Target, the yippee-like protein from Saccharomycetales: MGVQFNKYLSGSQIYCCKNCRTHLAFDHDVESRDFTGVLGKAYLITYLVNVTFGPLETRPMMTGEFQVRDVACRFCSKNVGWIYVESFKSSEKYKVGKYILETRAIDTIRG

Starting nanobody: DVQLQASGGGSVQAGGSLRLSCVASQNISSFNELGWYRQVPGSQRERVALIVEDMTFYAGSVEGRFTISRDNAKNSIYLQMNNLKPEDSAVYYCRAHGYDVYWGQGTQVTVSS

This is the structural model for those sequences.
Amino acid sequence: MGVQFNKYLSGSQIYCCKNCRTHLAFDHDVESRDFTGVLGKAYLITYLVNVTFGPLETRPMMTGEFQVRDVACRFCSKNVGWIYVESFKSSEKYKVGKYILETRAIDTIRG
Amino acid sequence: DVQLQASGGGSVQAGGSLRLSCVASQNISSFNELGWYRQVPGSQRERVALIVEDMTFYAGSVEGRFTISRDNAKNSIYLQMNNLKPEDSAVYYCRAHGYDVYWGQGTQVTVSS
């Protein structure tokens, strides 16, 4: 049984965990759709709910080195992306405190 | 329905300190994110400080000077603002995010040079 948003938002979609349908995010919180994750296409998104955080890791990426924590669905534990905890490059600091959401780990629910 | 009551704003000279408080009508441990934002007239609200679980994040312009904290027993979120500068003058809003987003009513901070 997943957690659901009971509100309809004008022009908004909801993303849920593909495995268990737990609600994870509103579409209107997506900042950029031009990111690449481990599984392919990913979104940079400002808010997620119903997730847990893995250990802090230093991870090299195409745009530089970051400290991140993997992010998983709280109900089923499937990985859905990561949070950027720190950037070692000033031009990339805008990502800190924001999430990568793997599009192959989610489904879209229209509210 | 969650209500957030912000307080602690005021006028201070540059170099001074203020502590903002935000009291919630419900248990704040149920929220995924807690934060402080600020806004000057004619601009968008900007994120100042954020708590996500055991992590805290700060805007670059306030890092090292501001500290966000919370007290779950008092359902309160705080922003300690040290070494204040005129560019910190704004209305400060607390924010709590769970399934819905809740905002405080704002508290004015004015820093004179």

The site lies mostly on the target's strands and partly on its loops. The binder's CDR2 covers target Phe53 and a largely nonpolar patch formed by Ile83, Val85, Val96 and Gly97, with a salt bridge to Arg69. CDR1 and CDR3 meet the target around Tyr47 and Val49, while the binder's framework Arg47 hydrogen-bonds to the backbone of target Val96.

Residues are numbered sequentially along each chain, not by an antibody scheme. All structures and binding changes here come from a computational model, and none has been measured. Each mutant is made from, and compared with, the working design, the best one so far.

## Mutant 1: position 97

What does H97R, in CDR3, do to binding?

Prediction: computed binding goes up. The binder's His97 rests against target Tyr47. Arginine keeps that contact, adds a backbone hydrogen bond to Tyr47 and forms a salt bridge with target Asp29. These gains seem to outweigh the lost contact between binder Tyr99 and target Phe5. The mutant becomes the working design.

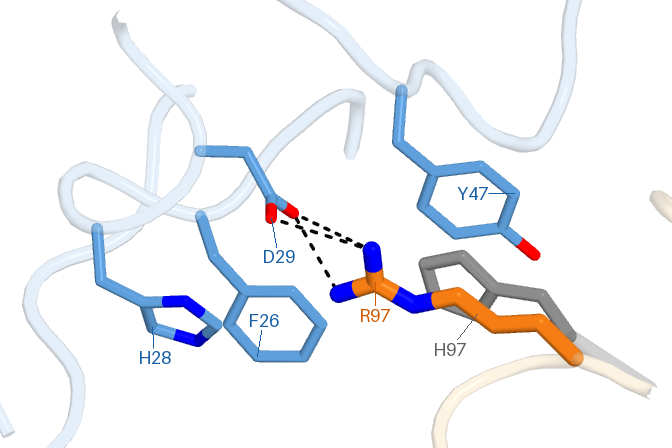
H97R with target Phe26, His28, Asp29 and Tyr47; the old side chain is gray, the new one orange and target residues blue. In every panel, a dashed line is a polar contact in that particular model; the text goes by what most predictions agree on, which may be fewer bonds.

## Mutant 2: positions 97 and 98

How does R97A/G98S fare?

Prediction: it ranks higher. The salt bridge to target Asp29 goes, but alanine still touches target Tyr47, and both positions keep their backbone hydrogen bonds to it. Binder Tyr99 gains packing and a hydrogen bond with target His23, and binder Arg47 bonds to the backbone of target Gly97. CDR3 may be better seated, though neither mutation can be credited alone. Both are carried into the working design.

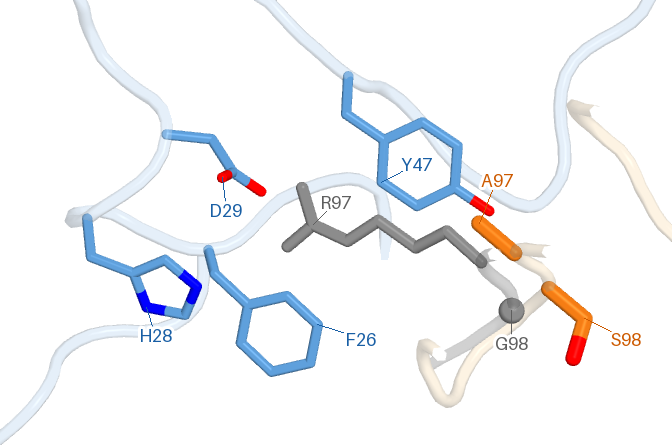
R97A/G98S with target Phe26, His28, Asp29 and Tyr47.

## Mutant 3: positions 52 and 98

What follows from V52E/S98V?

Prediction: computed binding drops sharply, and the model finds no reliable placement for the binder. In the working design, CDR2's Val52 lies against target Phe53 and Ser98 bonds through its backbone to target Tyr47. A charge beside the aromatic ring could be costly, as could a branched residue in the CDR3 loop, but the effects cannot be separated.

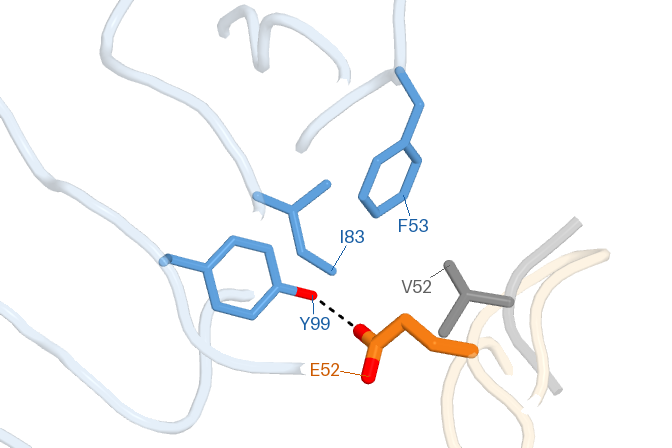
V52E with target Phe53, Ile83 and Tyr99.

## Mutant 4: position 52

Does V52Y suit the contact with target Phe53?

Prediction: the mutant ranks much lower, with no dependable binding geometry. Two aromatic rings can pack well together, but only given room. The compact valine probably fits a space too tight for tyrosine.

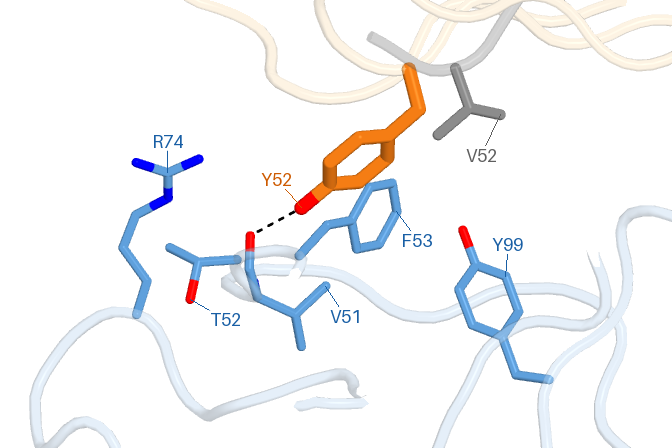
V52Y with target Val51, Thr52, Phe53, Arg74 and Tyr99.

## Mutant 5: position 98

How much does the added methyl group of S98T matter?

Prediction: computed binding goes down. The backbone hydrogen bond to target Tyr47 survives, and binder Arg47 gains one to the backbone of target Val96, but binder Tyr99 stops packing on target His23. Threonine's branch may nudge the loop and its neighboring tyrosine.

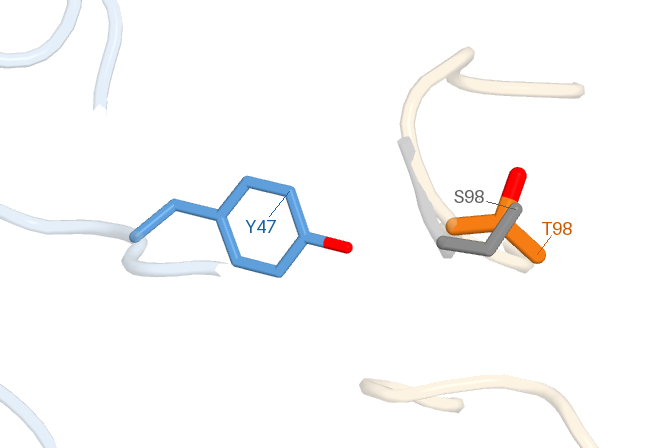
S98T with target Tyr47.

## Mutant 6: position 33

What happens with E33F, in CDR1?

Prediction: it is expected to impair binding severely. Phenylalanine lies against target Tyr47, as glutamate does, but binder Asn32 loses its hydrogen bond and packing there, and Ala97 loses its backbone bond. A new salt bridge from binder Glu53 to target Arg74 does not compensate. The ring appears to disturb the arrangement around Tyr47.

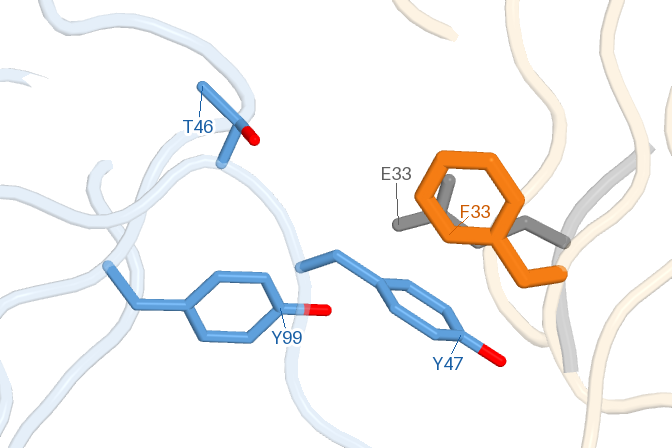
E33F with target Thr46, Tyr47 and Tyr99.

## Mutant 7: position 54

What is the effect of D54Q, in CDR2?

Prediction: the mutant ranks lower. Aspartate forms a salt bridge with target Arg69, whereas neutral glutamine finds no lasting partner. Binder Tyr99 also loses its hydrogen bond to target His23 and its packing on Phe26. The missing charge pair is the most direct explanation.

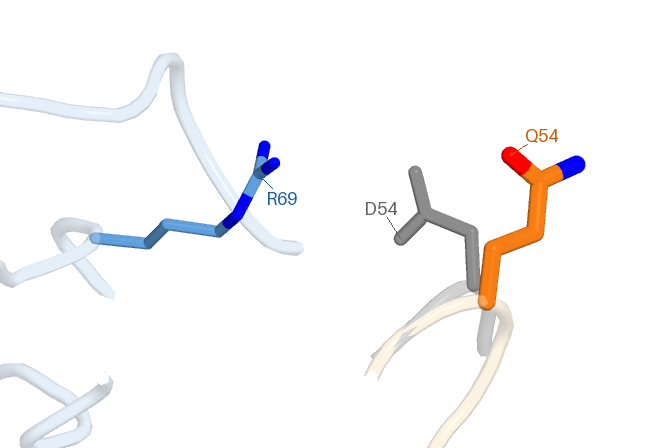
D54Q with target Arg69.

## Mutant 8: position 97

How does the CDR3 loop respond to A97L?

Prediction: computed binding falls steeply, and the complex cannot be placed with confidence. Alanine touches target Tyr47 and bonds to it through the backbone. Size alone is an unlikely explanation, since the longer arginine makes the same contacts in mutant 1. Leucine's branched shape may be what fits poorly.

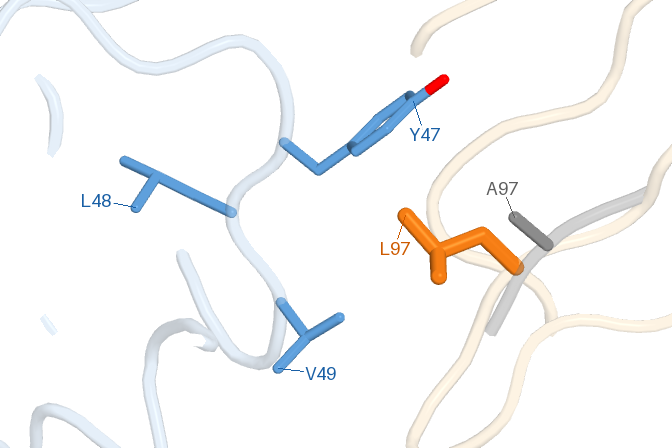
A97L with target Tyr47, Leu48 and Val49.

## Mutant 9: positions 33 and 97

And the combination E33T/A97L?

Prediction: it ranks far below the working design. Both new side chains touch target Tyr47, but the backbone bond from position 97 disappears, as does packing by binder Asn32. Binder Tyr99 leaves target His23 and touches Asn50. A97L is heavily penalized alone, so threonine's own effect is unclear.

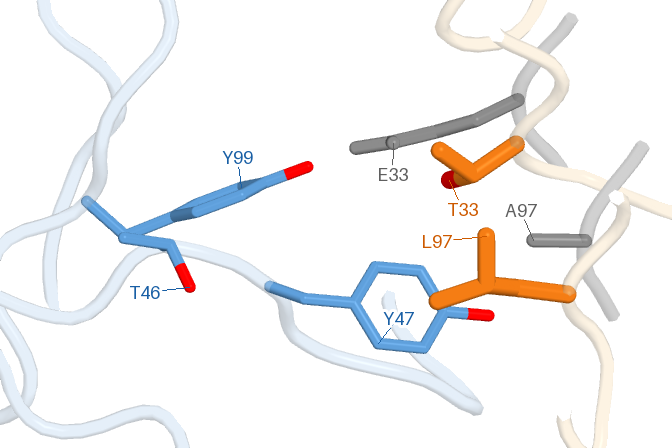
E33T/A97L with target Thr46, Tyr47 and Tyr99.

## Mutant 10: positions 50 and 97

Where does L50Y/A97L rank?

Prediction: much lower. CDR2's Leu50 only grazes target Gly97, while tyrosine packs on it and bonds to its backbone, a bond that binder Arg47 loses. Leu97 touches target Tyr47 and Val49 but lacks alanine's backbone bond. The binder shifts, so that its Asn32 leaves Tyr47 for Val49 and its Tyr37 and Arg47 reach Tyr47. The new contacts seem a poor trade for the old.

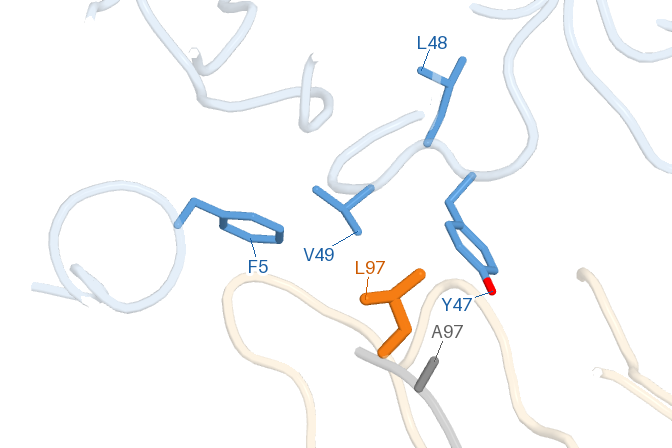
A97L with target Phe5, Tyr47, Leu48 and Val49.

## Mutant 11: position 57

What does the hydroxyl group of F57Y change?

Prediction: computed binding goes down heavily, and no trustworthy arrangement emerges. CDR2's Phe57 lies on target Ile83, Val85, Val96 and Gly97. A hydroxyl on this largely nonpolar patch may lack room, or give up water without finding a hydrogen-bond partner.

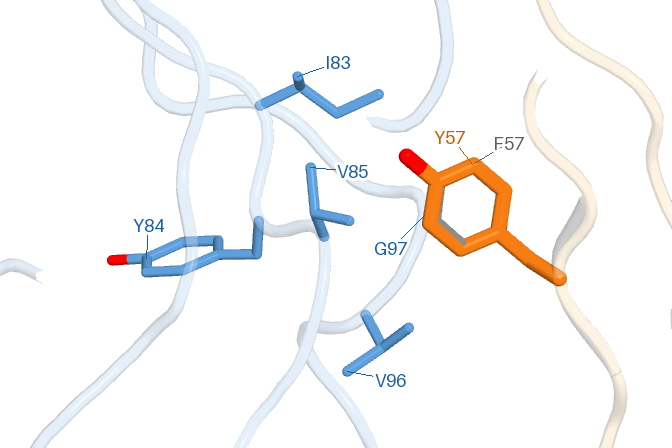
F57Y, laid onto the working design's pose, with target Ile83, Tyr84, Val85, Val96 and Gly97.

## Mutant 12: positions 97 and 98

How does A97W/S98L compare?

Prediction: it ranks far lower, and the binder's position becomes uncertain. Both original residues bond to target Tyr47 through the backbone, which requires a close approach. Two bulky replacements could obstruct that, although their separate shares are unknown.

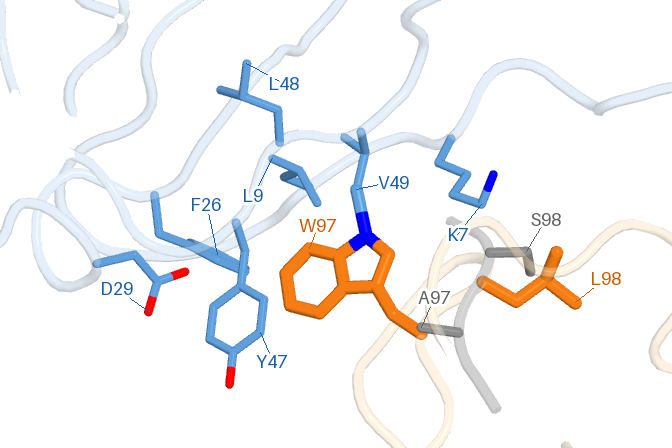
A97W/S98L with target Lys7, Leu9, Phe26, Asp29, Tyr47, Leu48 and Val49.

## Mutant 13: position 57

What about F57P?

Prediction: it is expected to impair binding greatly, and the model settles on no convincing complex. Proline is too short to replace the aromatic ring across target Ile83, Val85, Val96 and Gly97, and it may distort the binder's backbone. Together with F57Y, this suggests a close match between phenylalanine and the patch.

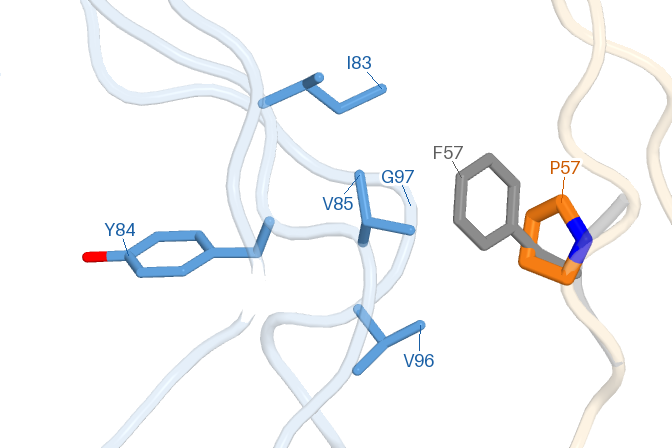
F57P, laid onto the working design's pose, with target Ile83, Tyr84, Val85, Val96 and Gly97.

## Mutant 14: positions 50 and 54

What is the net result of L50Y/D54A?

Prediction: computed binding goes down. Binder Tyr50 again packs on target Gly97 and bonds to its backbone while binder Arg47 lets go, so one hydrogen bond replaces another. Alanine cannot keep the salt bridge to target Arg69. That loss is a plausible cause, given D54Q, but the effect of L50Y alone remains unknown.

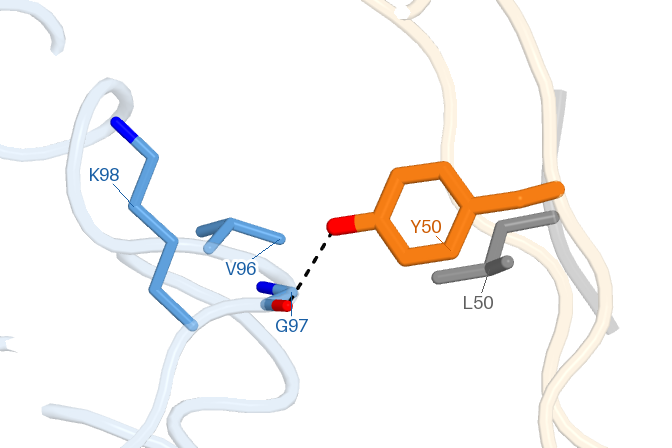
L50Y with target Val96, Gly97 and Lys98.

## Mutant 15: positions 32 and 99

What comes of N32H/Y99R, spanning CDR1 and CDR3?

Prediction: the mutant ranks much lower. Binder Asn32 packs against target Tyr47 and hydrogen-bonds to it, whereas histidine touches Phe53 instead. Binder Tyr99 bonds to target His23 and lies against both His23 and Phe26, whereas arginine merely brushes Val49. Either loss could account for the drop.

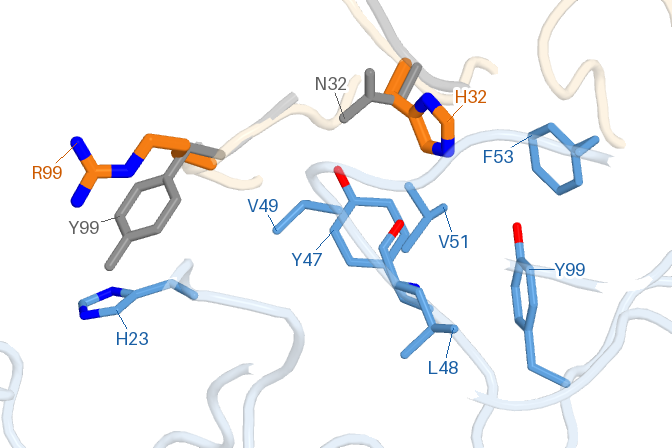
N32H/Y99R with target His23, Tyr47, Leu48, Val49, Val51, Phe53 and Tyr99.

## Mutant 16: positions 95 and 98

How does R95I/S98D, in CDR3, affect binding?

Prediction: computed binding falls a long way. Arg95 has only a glancing contact with target Tyr47, and isoleucine has no steady one. Asp98 keeps the backbone bond, yet binder Asn32 comes off Tyr47 and binder Tyr99 off target Phe26. The damage looks indirect, perhaps through loop shape or the more negative charge.

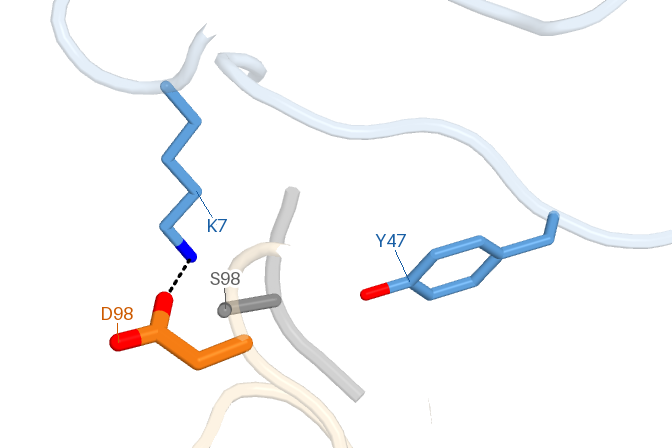
S98D with target Lys7 and Tyr47.

## Mutant 17: positions 57 and 99

What happens with F57E/Y99M?

Prediction: it ranks far lower, with no well-defined complex. Glutamate brings a charge to the nonpolar patch around target Ile83 and Val85, and methionine lacks the ring and hydroxyl that tyrosine offers target His23 and Phe26. Both are plausible liabilities, and neither is isolated here.

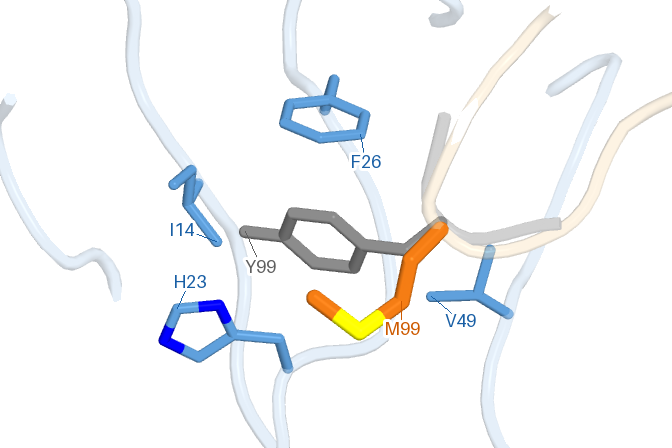
Y99M, laid onto the working design's pose, with target Ile14, His23, Phe26 and Val49.

## Mutant 18: position 32

What does the amide-to-acid swap N32D do?

Prediction: computed binding goes down sharply. Asparagine's hydrogen bond and packing with target Tyr47 give way to faint contacts with Val49 and Arg74, and binder Tyr99 stops packing on target His23. The two side chains are similar in size, so the new charge or the missing hydrogen-bond donor is the likely cause.

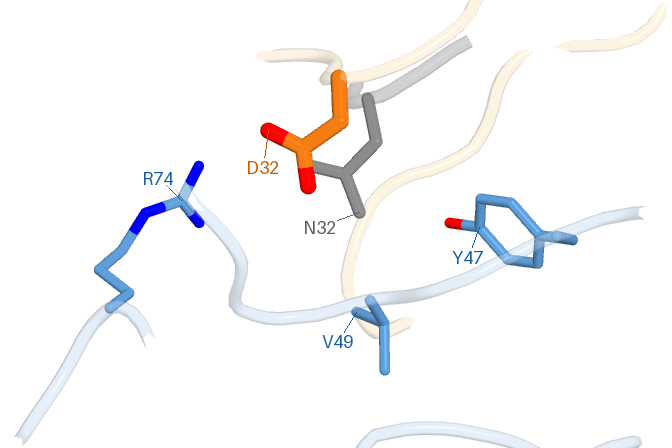
N32D with target Tyr47, Val49 and Arg74.

## Mutant 19: position 95

How does the charge reversal R95E fare?

Prediction: it is expected to impair binding strongly. The light contact with target Tyr47 vanishes, and binder Tyr99 no longer packs on target His23. These changes hardly explain so large an effect. Arginine may support the loop or the charge balance, which would also fit R95I/S98D.

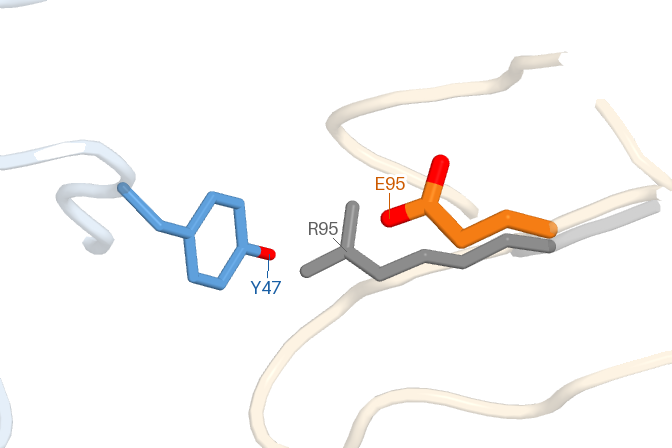
R95E with target Tyr47.

## What the target wants

The best design is mutant 2, which differs from the start by H97A/G98S and ranks far higher in computed binding, with a confidently modelled interface.

Final nanobody: DVQLQASGGGSVQAGGSLRLSCVASQNISSFNELGWYRQVPGSQRERVALIVEDMTFYAGSVEGRFTISRDNAKNSIYLQMNNLKPEDSAVYYCRAASYDVYWGQGTQVTVSS

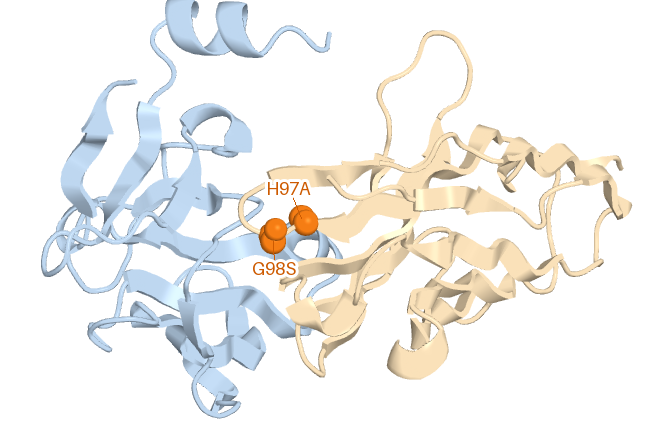
The final complex, with the target pale blue, the binder pale orange and side chains that differ from the start as orange spheres.

Around target Tyr47, the predictions favor a close approach by CDR1 and CDR3. That means a neutral amide at binder position 32, glutamate rather than phenylalanine at 33, and Ala97 with Ser98 making backbone hydrogen bonds. The best design also keeps Tyr99 against target His23 and Phe26, and Arg95 appears important despite its slight contact.

In CDR2, they favor compact Val52 against target Phe53, acidic Asp54 opposite Arg69, and Phe57 on the Ile83, Val85, Val96 and Gly97 patch. Binder Glu53, Met55 and Arg47 also touch the target but remain untested.

The predictions argue against tyrosine at binder position 52, tyrosine or proline at 57, leucine at 97, threonine at 98, acids at 32 or 95, and loss of the charge at 54. New contacts seem to offer little here when they displace the hydrogen bonds to target Tyr47.